The target is a stress protein from Aquabacterium.

Target sequence: MKVHDQTHPAMKKVADLIEDMNVCMITAVDSHHLASRPMSPILLDKDGALWFLTSASAMEGVRLESLTAAFSNESDASYVSMEGSAYLIDDTPTKEHLWSSFAKPWFPDGPESPDLRALKFVPRSVDYWDSPSSKVVRMFAIAASVIAGKPVGLGEHEHLALGGR

Starting binder: MRVTERIITFKVPSKGYAQYDFEKLNKNYLKIMYMRLGLETKIFPVRKYKRDGYTYYEFKVLIFED

The predicted pose of the binder on its target:
Amino acid sequence: MKVHDQTHPAMKKVADLIEDMNVCMITAVDSHHLASRPMSPILLDKDGALWFLTSASAMEGVRLESLTAAFSNESDASYVSMEGSAYLIDDTPTKEHLWSSFAKPWFPDGPESPDLRALKFVPRSVDYWDSPSSKVVRMFAIAASVIAGKPVGLGEHEHLALGGR
Amino acid sequence: MRVTERIITFKVPSKGYAQYDFEKLNKNYLKIMYMRLGLETKIFPVRKYKRDGYTYYEFKVLIFED
């Protein structure tokens, strides 16, 4: 995954944790089930959004307004949970910017495949756990920043989830 | 100590994802979700079945509360 320098300092730690986690589980509630699929993030942009390539047909019926993106590395006891909304984008320049040969098996017609979509996942909240010496879960640095002072440049909801300074 | 049991089922598209270990990935998702709630759990795969183009992964979750 390509990782841009994060505008929000709290997201720098999250970016470091997920940079080498090549797949996440995208999950939505679907009546009596959890509808889940693995997705390989292509880009973490400077504003903390995750970018993917997917198909319009694969996302049919998925409630995009409330999704969870979950990353795990069991050997390091490192976990990231992101809750947010996703947006399907059919803009050809955006799809071409995200395109690589690794997408070819799913989209044989290339970046102009009619079912191809860019998916932008915008997190509202992020929790992470990083236990360097034990399995002790560290909720996130945001709590310490909130205690020490007001975060800069974040909305009130993002303050609780992404505003750890 | 109280133990609560939940049955949780994941619905995964059957095609296009053969390289992934969905039992492991979905189990990890459950672990993370209960960790977010501060709850200790044990998670066991119970069933796997296919229906209408989807593969379903069913788990039993034991939740431990004080």

Every structure and binding outcome here is a computed prediction, with no laboratory measurement behind it.

The first candidate makes the swap G16P in a binder loop, where glycine has no steady contact with the target. The binder bearing it is predicted to perform like the starting sequence, which remains the working design. Proline rests against target W106, but the added contact brings no evident benefit.

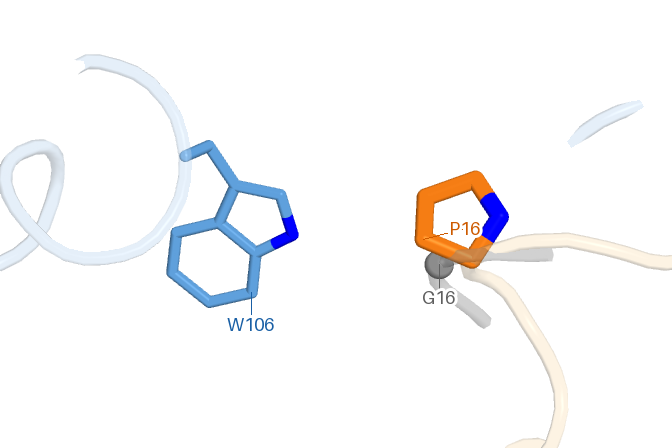
G16P beside target W106, with the old residue in gray, the new one in orange and the target in blue. Throughout, dashed lines are the polar contacts of just the one model drawn; the discussion ignores those that don't recur across predictions.

M33E changes a methionine in the binder's first helix that only grazes target T68. In predicted binding, M33E versus the working design is a tie, and the swap is set aside. Glutamate gains a hydrogen bond to target S81, perhaps offset by the cost of placing a charge there.

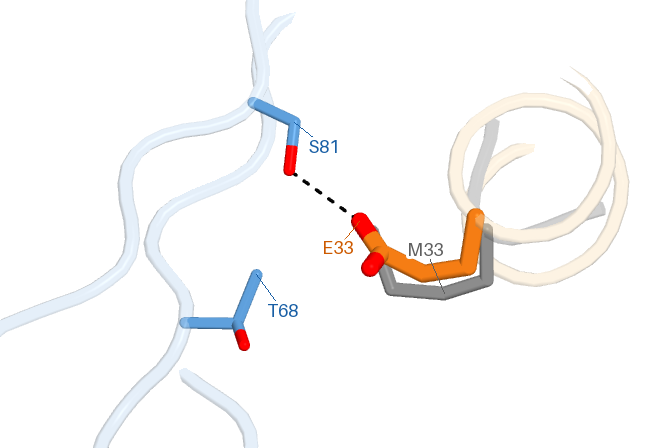
M33E with target T68 and S81.

M33Q replaces the same methionine, at the edge of target T68, with a neutral amide. With this swap, predicted affinity climbs, and the candidate becomes the working design. Glutamine also hydrogen-bonds to target S81, while binder R36 gains a salt bridge to target E83 and binder Y29 leaves target L34. Since glutamate reaches the same serine, the likely advantage is making that bond without adding negative charge near an acidic patch.

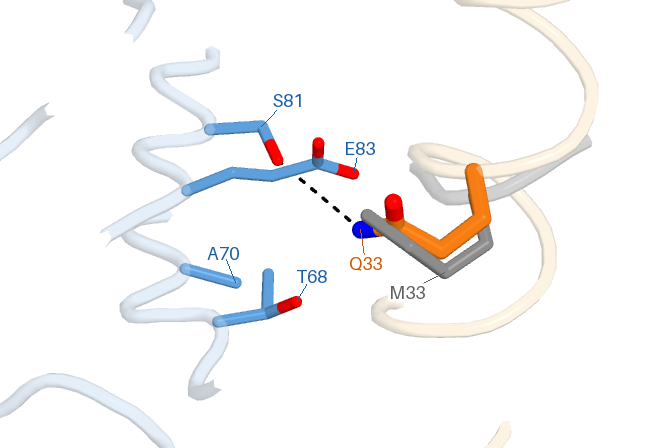
M33Q among target T68, A70, S81 and E83.

K11M and N28R come together. K11, on the binder's first strand, forms a salt bridge with target D30, lies against target H33 and makes backbone hydrogen bonds to target L34 and S36. N28, on the binder helix, hydrogen-bonds to target E74. This candidate is predicted to underperform the working design. Arginine gains a salt bridge to target E74, while methionine keeps the backbone bonds but cannot pair with the charge of target D30. That loss may outweigh the gain, though neither swap is isolated.

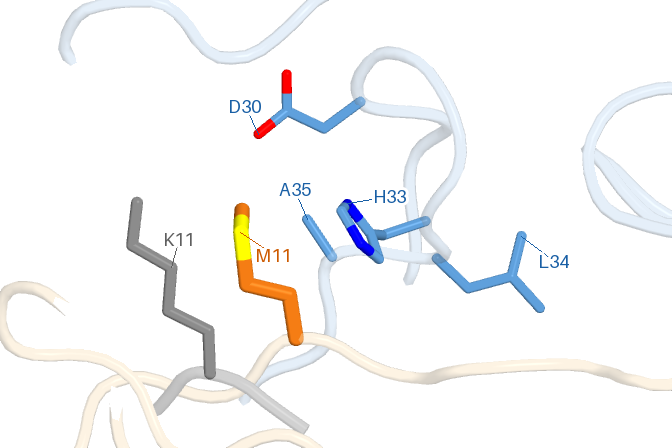
K11M with target D30, H33, L34 and A35.

K11V and N28L put hydrophobic side chains in place of those same partners of target D30 and E74. In modelled binding, the advantage goes to the working design. The binder shifts, keeping the backbone bonds at its position 11 but losing both the salt bridge and the side-chain hydrogen bond. Nonpolar contact seems a poor substitute beside these carboxylates.

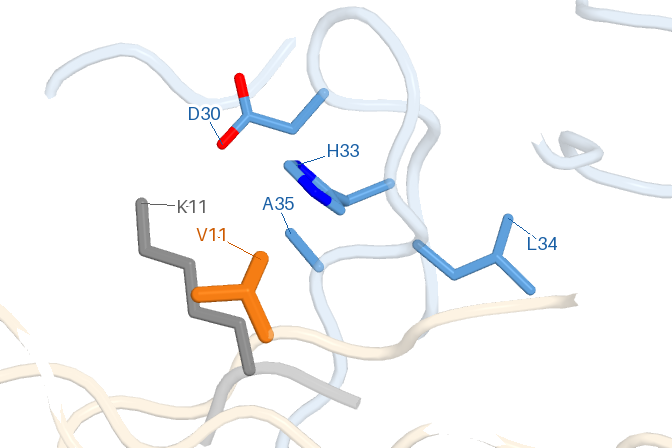
K11V with target D30, H33, L34 and A35.

Y29F removes a hydroxyl from a helix residue lying against target T27, T68 and A70, and Y56W enlarges a third-strand ring that touches target H33. Where both are made, computed affinity rises, and both are carried forward. The new rings keep the same partners, and binder K11 adds contact with target A35. Phenylalanine may be easier to bury against methyl groups, or tryptophan may cover the histidine better; the credit cannot be divided.

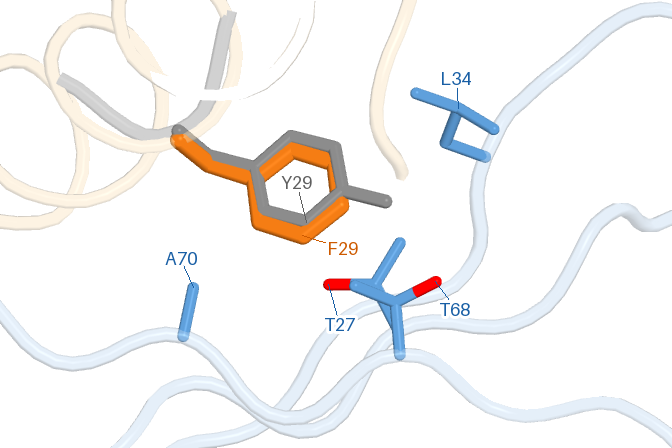
Y29F among target T27, L34, T68 and A70.

F10L, Y20F and W56F trim three binder aromatics: first-strand F10 on target L34, loop residue Y20 on target V23 and P38, and W56 on target H33. The binder bearing them is expected to fall short of the working design. All three keep their partners, but binder T9 loses its backbone bond to target L34. The smaller side chains may support the strand pairing less well.

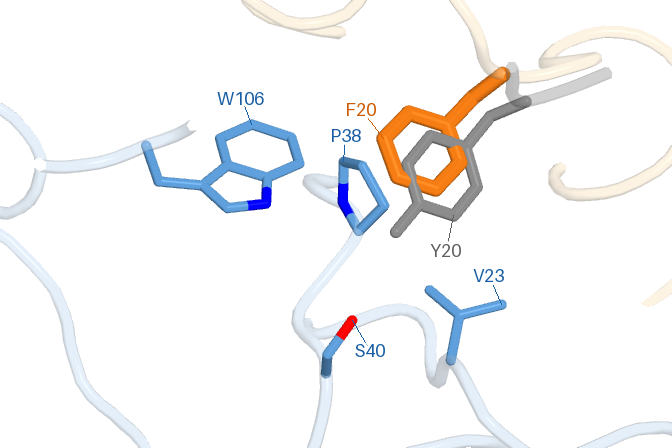
Y20F with target V23, P38, S40 and W106.

F10N alone exchanges the ring on target L34 for a small polar group. Predicted binding favors the working design. Asparagine still touches that leucine and hydrogen-bonds to target S36, but binder N26 loses its own bond to the serine, and binder F22 parts from target M25. The swap appears to trade one hydrogen bond for another while giving up hydrophobic bulk.

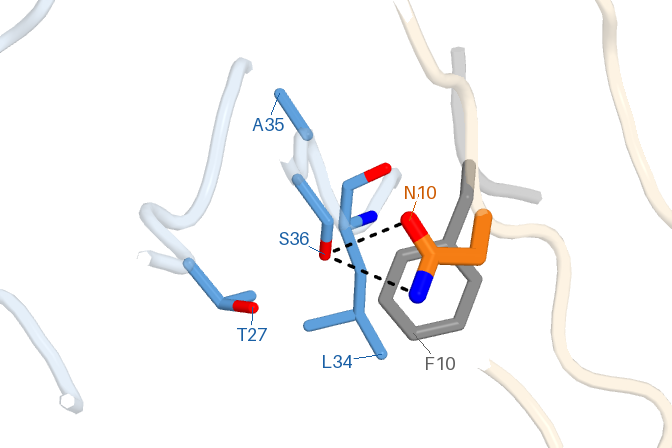
F10N with target T27, L34, A35 and S36.

The next candidate combines K11Q, Q33R and R36H. Binder K11 pairs with target D30, and binder Q33 with target S81. R36, on the binder helix, forms salt bridges to target E83 and D127 and lies against target S81 and W129. With these swaps, predicted affinity falls sharply. No reliable pose emerges, so the new contacts are unknown, but removing charge partners at two sites is a plausible cause.

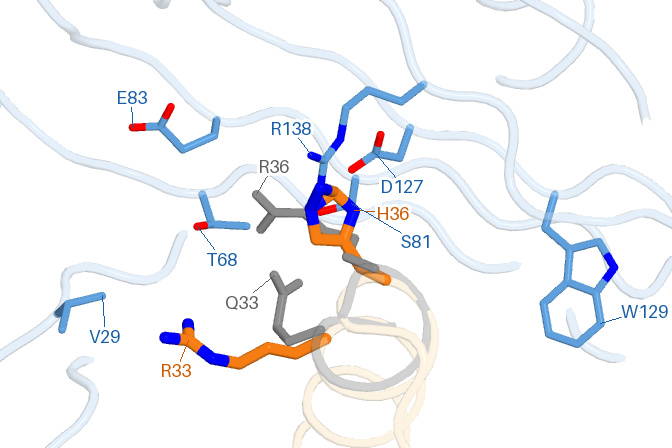
R36H and Q33R with target residues including S81, E83, D127, W129 and R138.

F10W, L25I and R36I alter the ring on target L34, a helix leucine on target M25, and the arginine between target E83 and D127. The resulting binder is predicted to perform far below the working design, and it cannot be placed with confidence. Isoleucine cannot replace the arginine's salt bridges, although the larger ring or the beta-branching at binder position 25 could also be responsible.

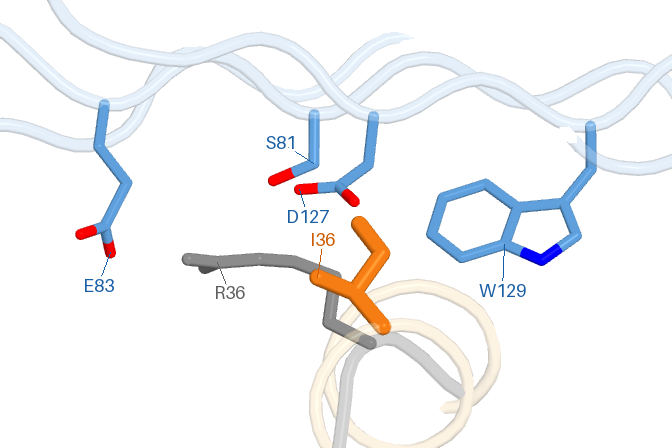
R36I laid onto the earlier design's pose, with target S81, E83, D127 and W129.

V12R changes a first-strand valine that brushes target S36, F29Y restores the hydroxyl near target T27, T68 and A70, and Q33L removes the amide bonded to target S81. In computed binding, the working design holds a large advantage. The binder moves: arginine hydrogen-bonds to target S36, tyrosine to target T27, and leucine finds no steady partner. Binder T9 and F10 lose their hold on target L34, and binder K11 its salt bridge, so the new bonds seem to come at the expense of the strand's fit.

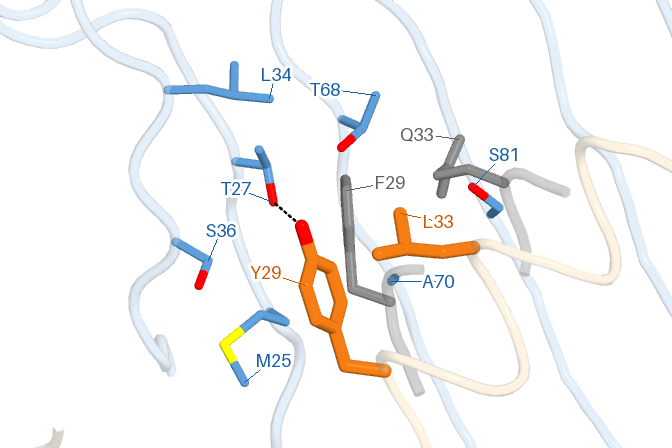
F29Y and Q33L with target residues including M25, T27, S36, T68 and S81.

K11N, on its own, shortens and neutralizes the lysine that reaches target D30, H33 and A35. Where it is made, modelled affinity slips. In a shifted pose, asparagine keeps the backbone bonds and hydrogen-bonds to target H33, but the salt bridge is gone. The methionine and valine candidates share that loss, which suggests that the charge matters.

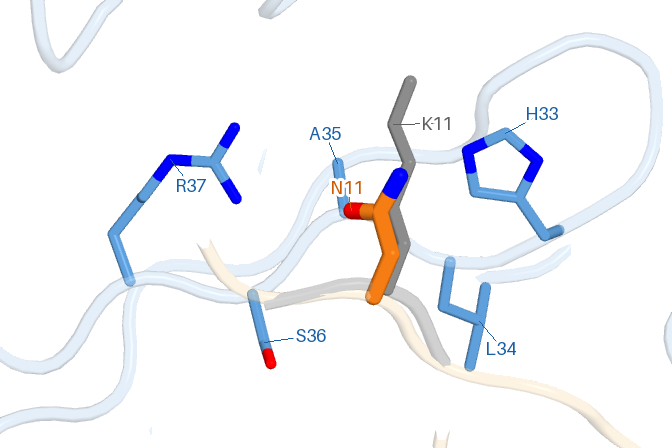
K11N with target H33 through R37, the old binder laid onto the new pose.

M35F replaces a helix methionine resting on target W129, and W56Y returns the ring on target H33 to tyrosine. The binder bearing both is predicted to underperform the working design. Both keep their partners, and phenylalanine also reaches target K135 and V136. However, binder K11, K31 and R36 lose interactions with target A35, Y79 and W129, respectively. The added ring may disturb its neighbors, or the tryptophan may be missed.

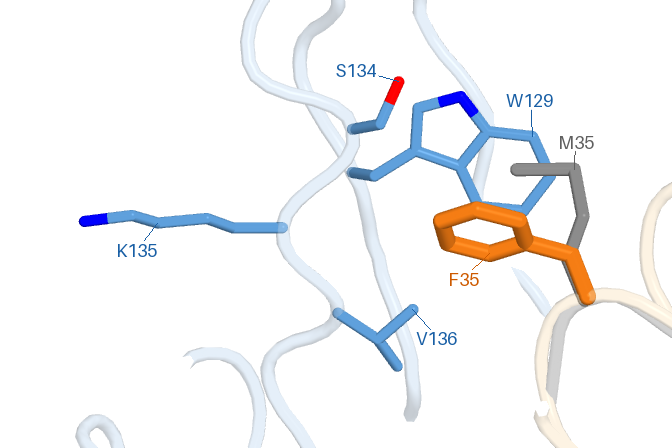
M35F with target W129, S134, K135 and V136, the old binder laid onto the new pose.

Y20E, K24P and I32M change the loop tyrosine on target V23 and P38, a helix lysine paired with target E74, and a helix isoleucine against target Y79, S81 and W129. Against the working design, predicted binding is a tie, and none is kept. Glutamate and proline make no lasting contact, while methionine keeps the isoleucine's partners and adds target A70. Either that packing offsets the losses, or the lost contacts contribute little.

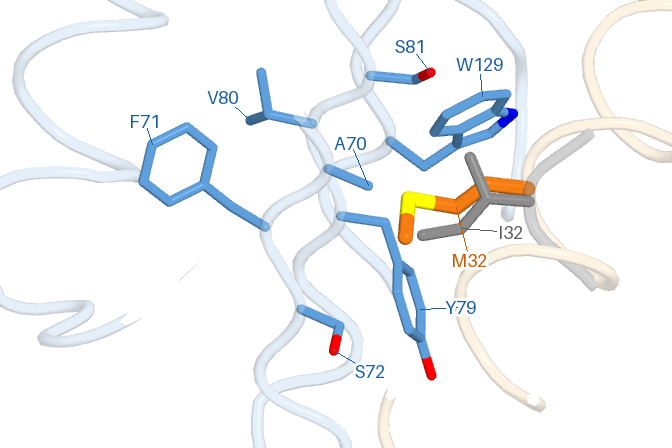
I32M with target residues including A70, Y79, S81 and W129.

L30F enlarges a helix leucine that skims target L34, and I32E puts a charge where isoleucine meets target Y79, S81 and W129. With this pair, expected affinity drops steeply. There is no trustworthy pose to inspect. Burying a carboxylate between aromatic rings is a likely penalty, but crowding by the phenylalanine cannot be excluded.

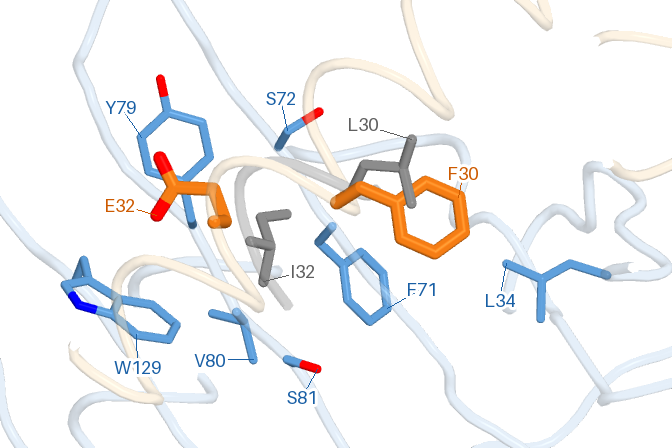
I32E and L30F laid onto the earlier design's pose, with target residues including L34, Y79, S81 and W129.

T9L, F10K and W56T all fall around target H33 and L34. Binder T9 and W56 touch the histidine, while the T9 backbone and the F10 ring engage the leucine. This candidate is predicted to trail the working design by a wide margin, and its placement is uncertain. Losing two aromatic rings and setting a charge against the leucine could explain the result.

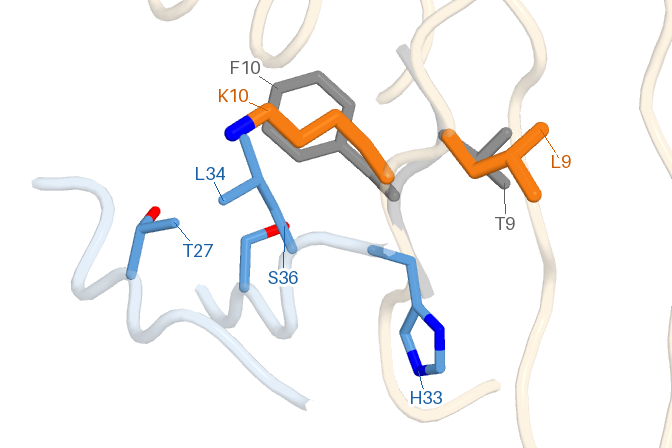
F10K and T9L laid onto the earlier design's pose, with target T27, H33, L34 and S36.

T9I changes that same threonine beside target H33, Y17V a loop tyrosine on target P38, and F22K a helix phenylalanine on target M25 and P38. In predicted binding, the advantage goes to the candidate, and all three swaps are kept. Isoleucine and valine preserve the old contacts, while lysine makes only glancing ones. Binder F10 and V12 now press against target S36, and binder Y20 hydrogen-bonds to target S40. A strand-favoring isoleucine, or the removal of two bulky rings, may let the binder settle closer, but no swap can be singled out.

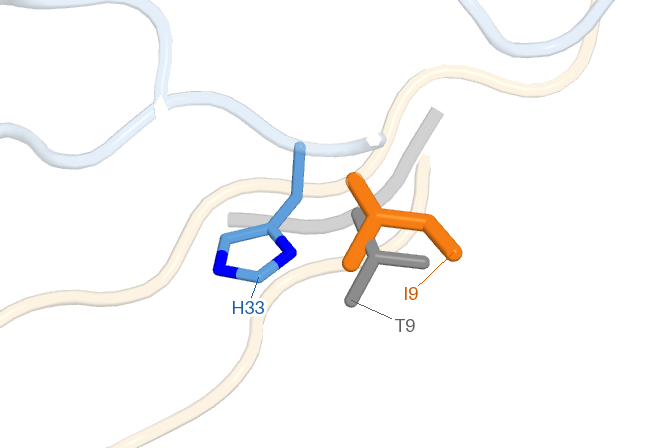
T9I beside target H33.

That candidate is the best overall. It carries T9I, Y17V, F22K, Y29F, M33Q and Y56W, has a confidently modelled interface, and is predicted to bind far better than the start.

Final binder: MRVTERIIIFKVPSKGVAQYDKEKLNKNFLKIQYMRLGLETKIFPVRKYKRDGYTWYEFKVLIFED

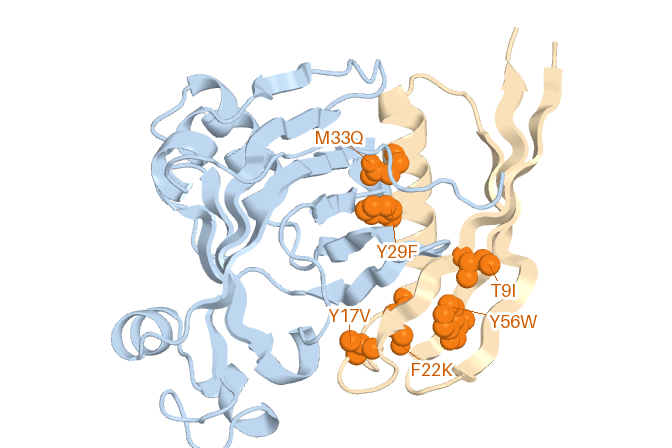
The final complex, with the target in pale blue, the binder in pale orange and side chains that differ from the start as orange spheres.

The predictions favor a binder that holds this target with both a strand and a helix. The strand pairs its backbone with target L34 and S36 through binder positions 9 and 11. It does best with phenylalanine at 10 over target L34 and lysine at 11 opposite target D30, both supported by single swaps. Binder I9 and W56 suit target H33, though each arrives with other changes.

On the binder helix, the predictions favor phenylalanine at 29 against target T27, T68 and A70, nonpolar side chains at 32 and 35 against target Y79 and W129, neutral glutamine at 33 for target S81, and arginine at 36 for target E83 and D127. Of these, only position 33 is tested alone. Binder positions 17, 20, 22 and 24 appear more tolerant of change.

The predictions argue against removing the positive charge at binder 11 or 36, shrinking binder F10, or placing a charge at binder 10 or 32. They also give little reason to pursue an extra contact that displaces those already holding the strand and helix.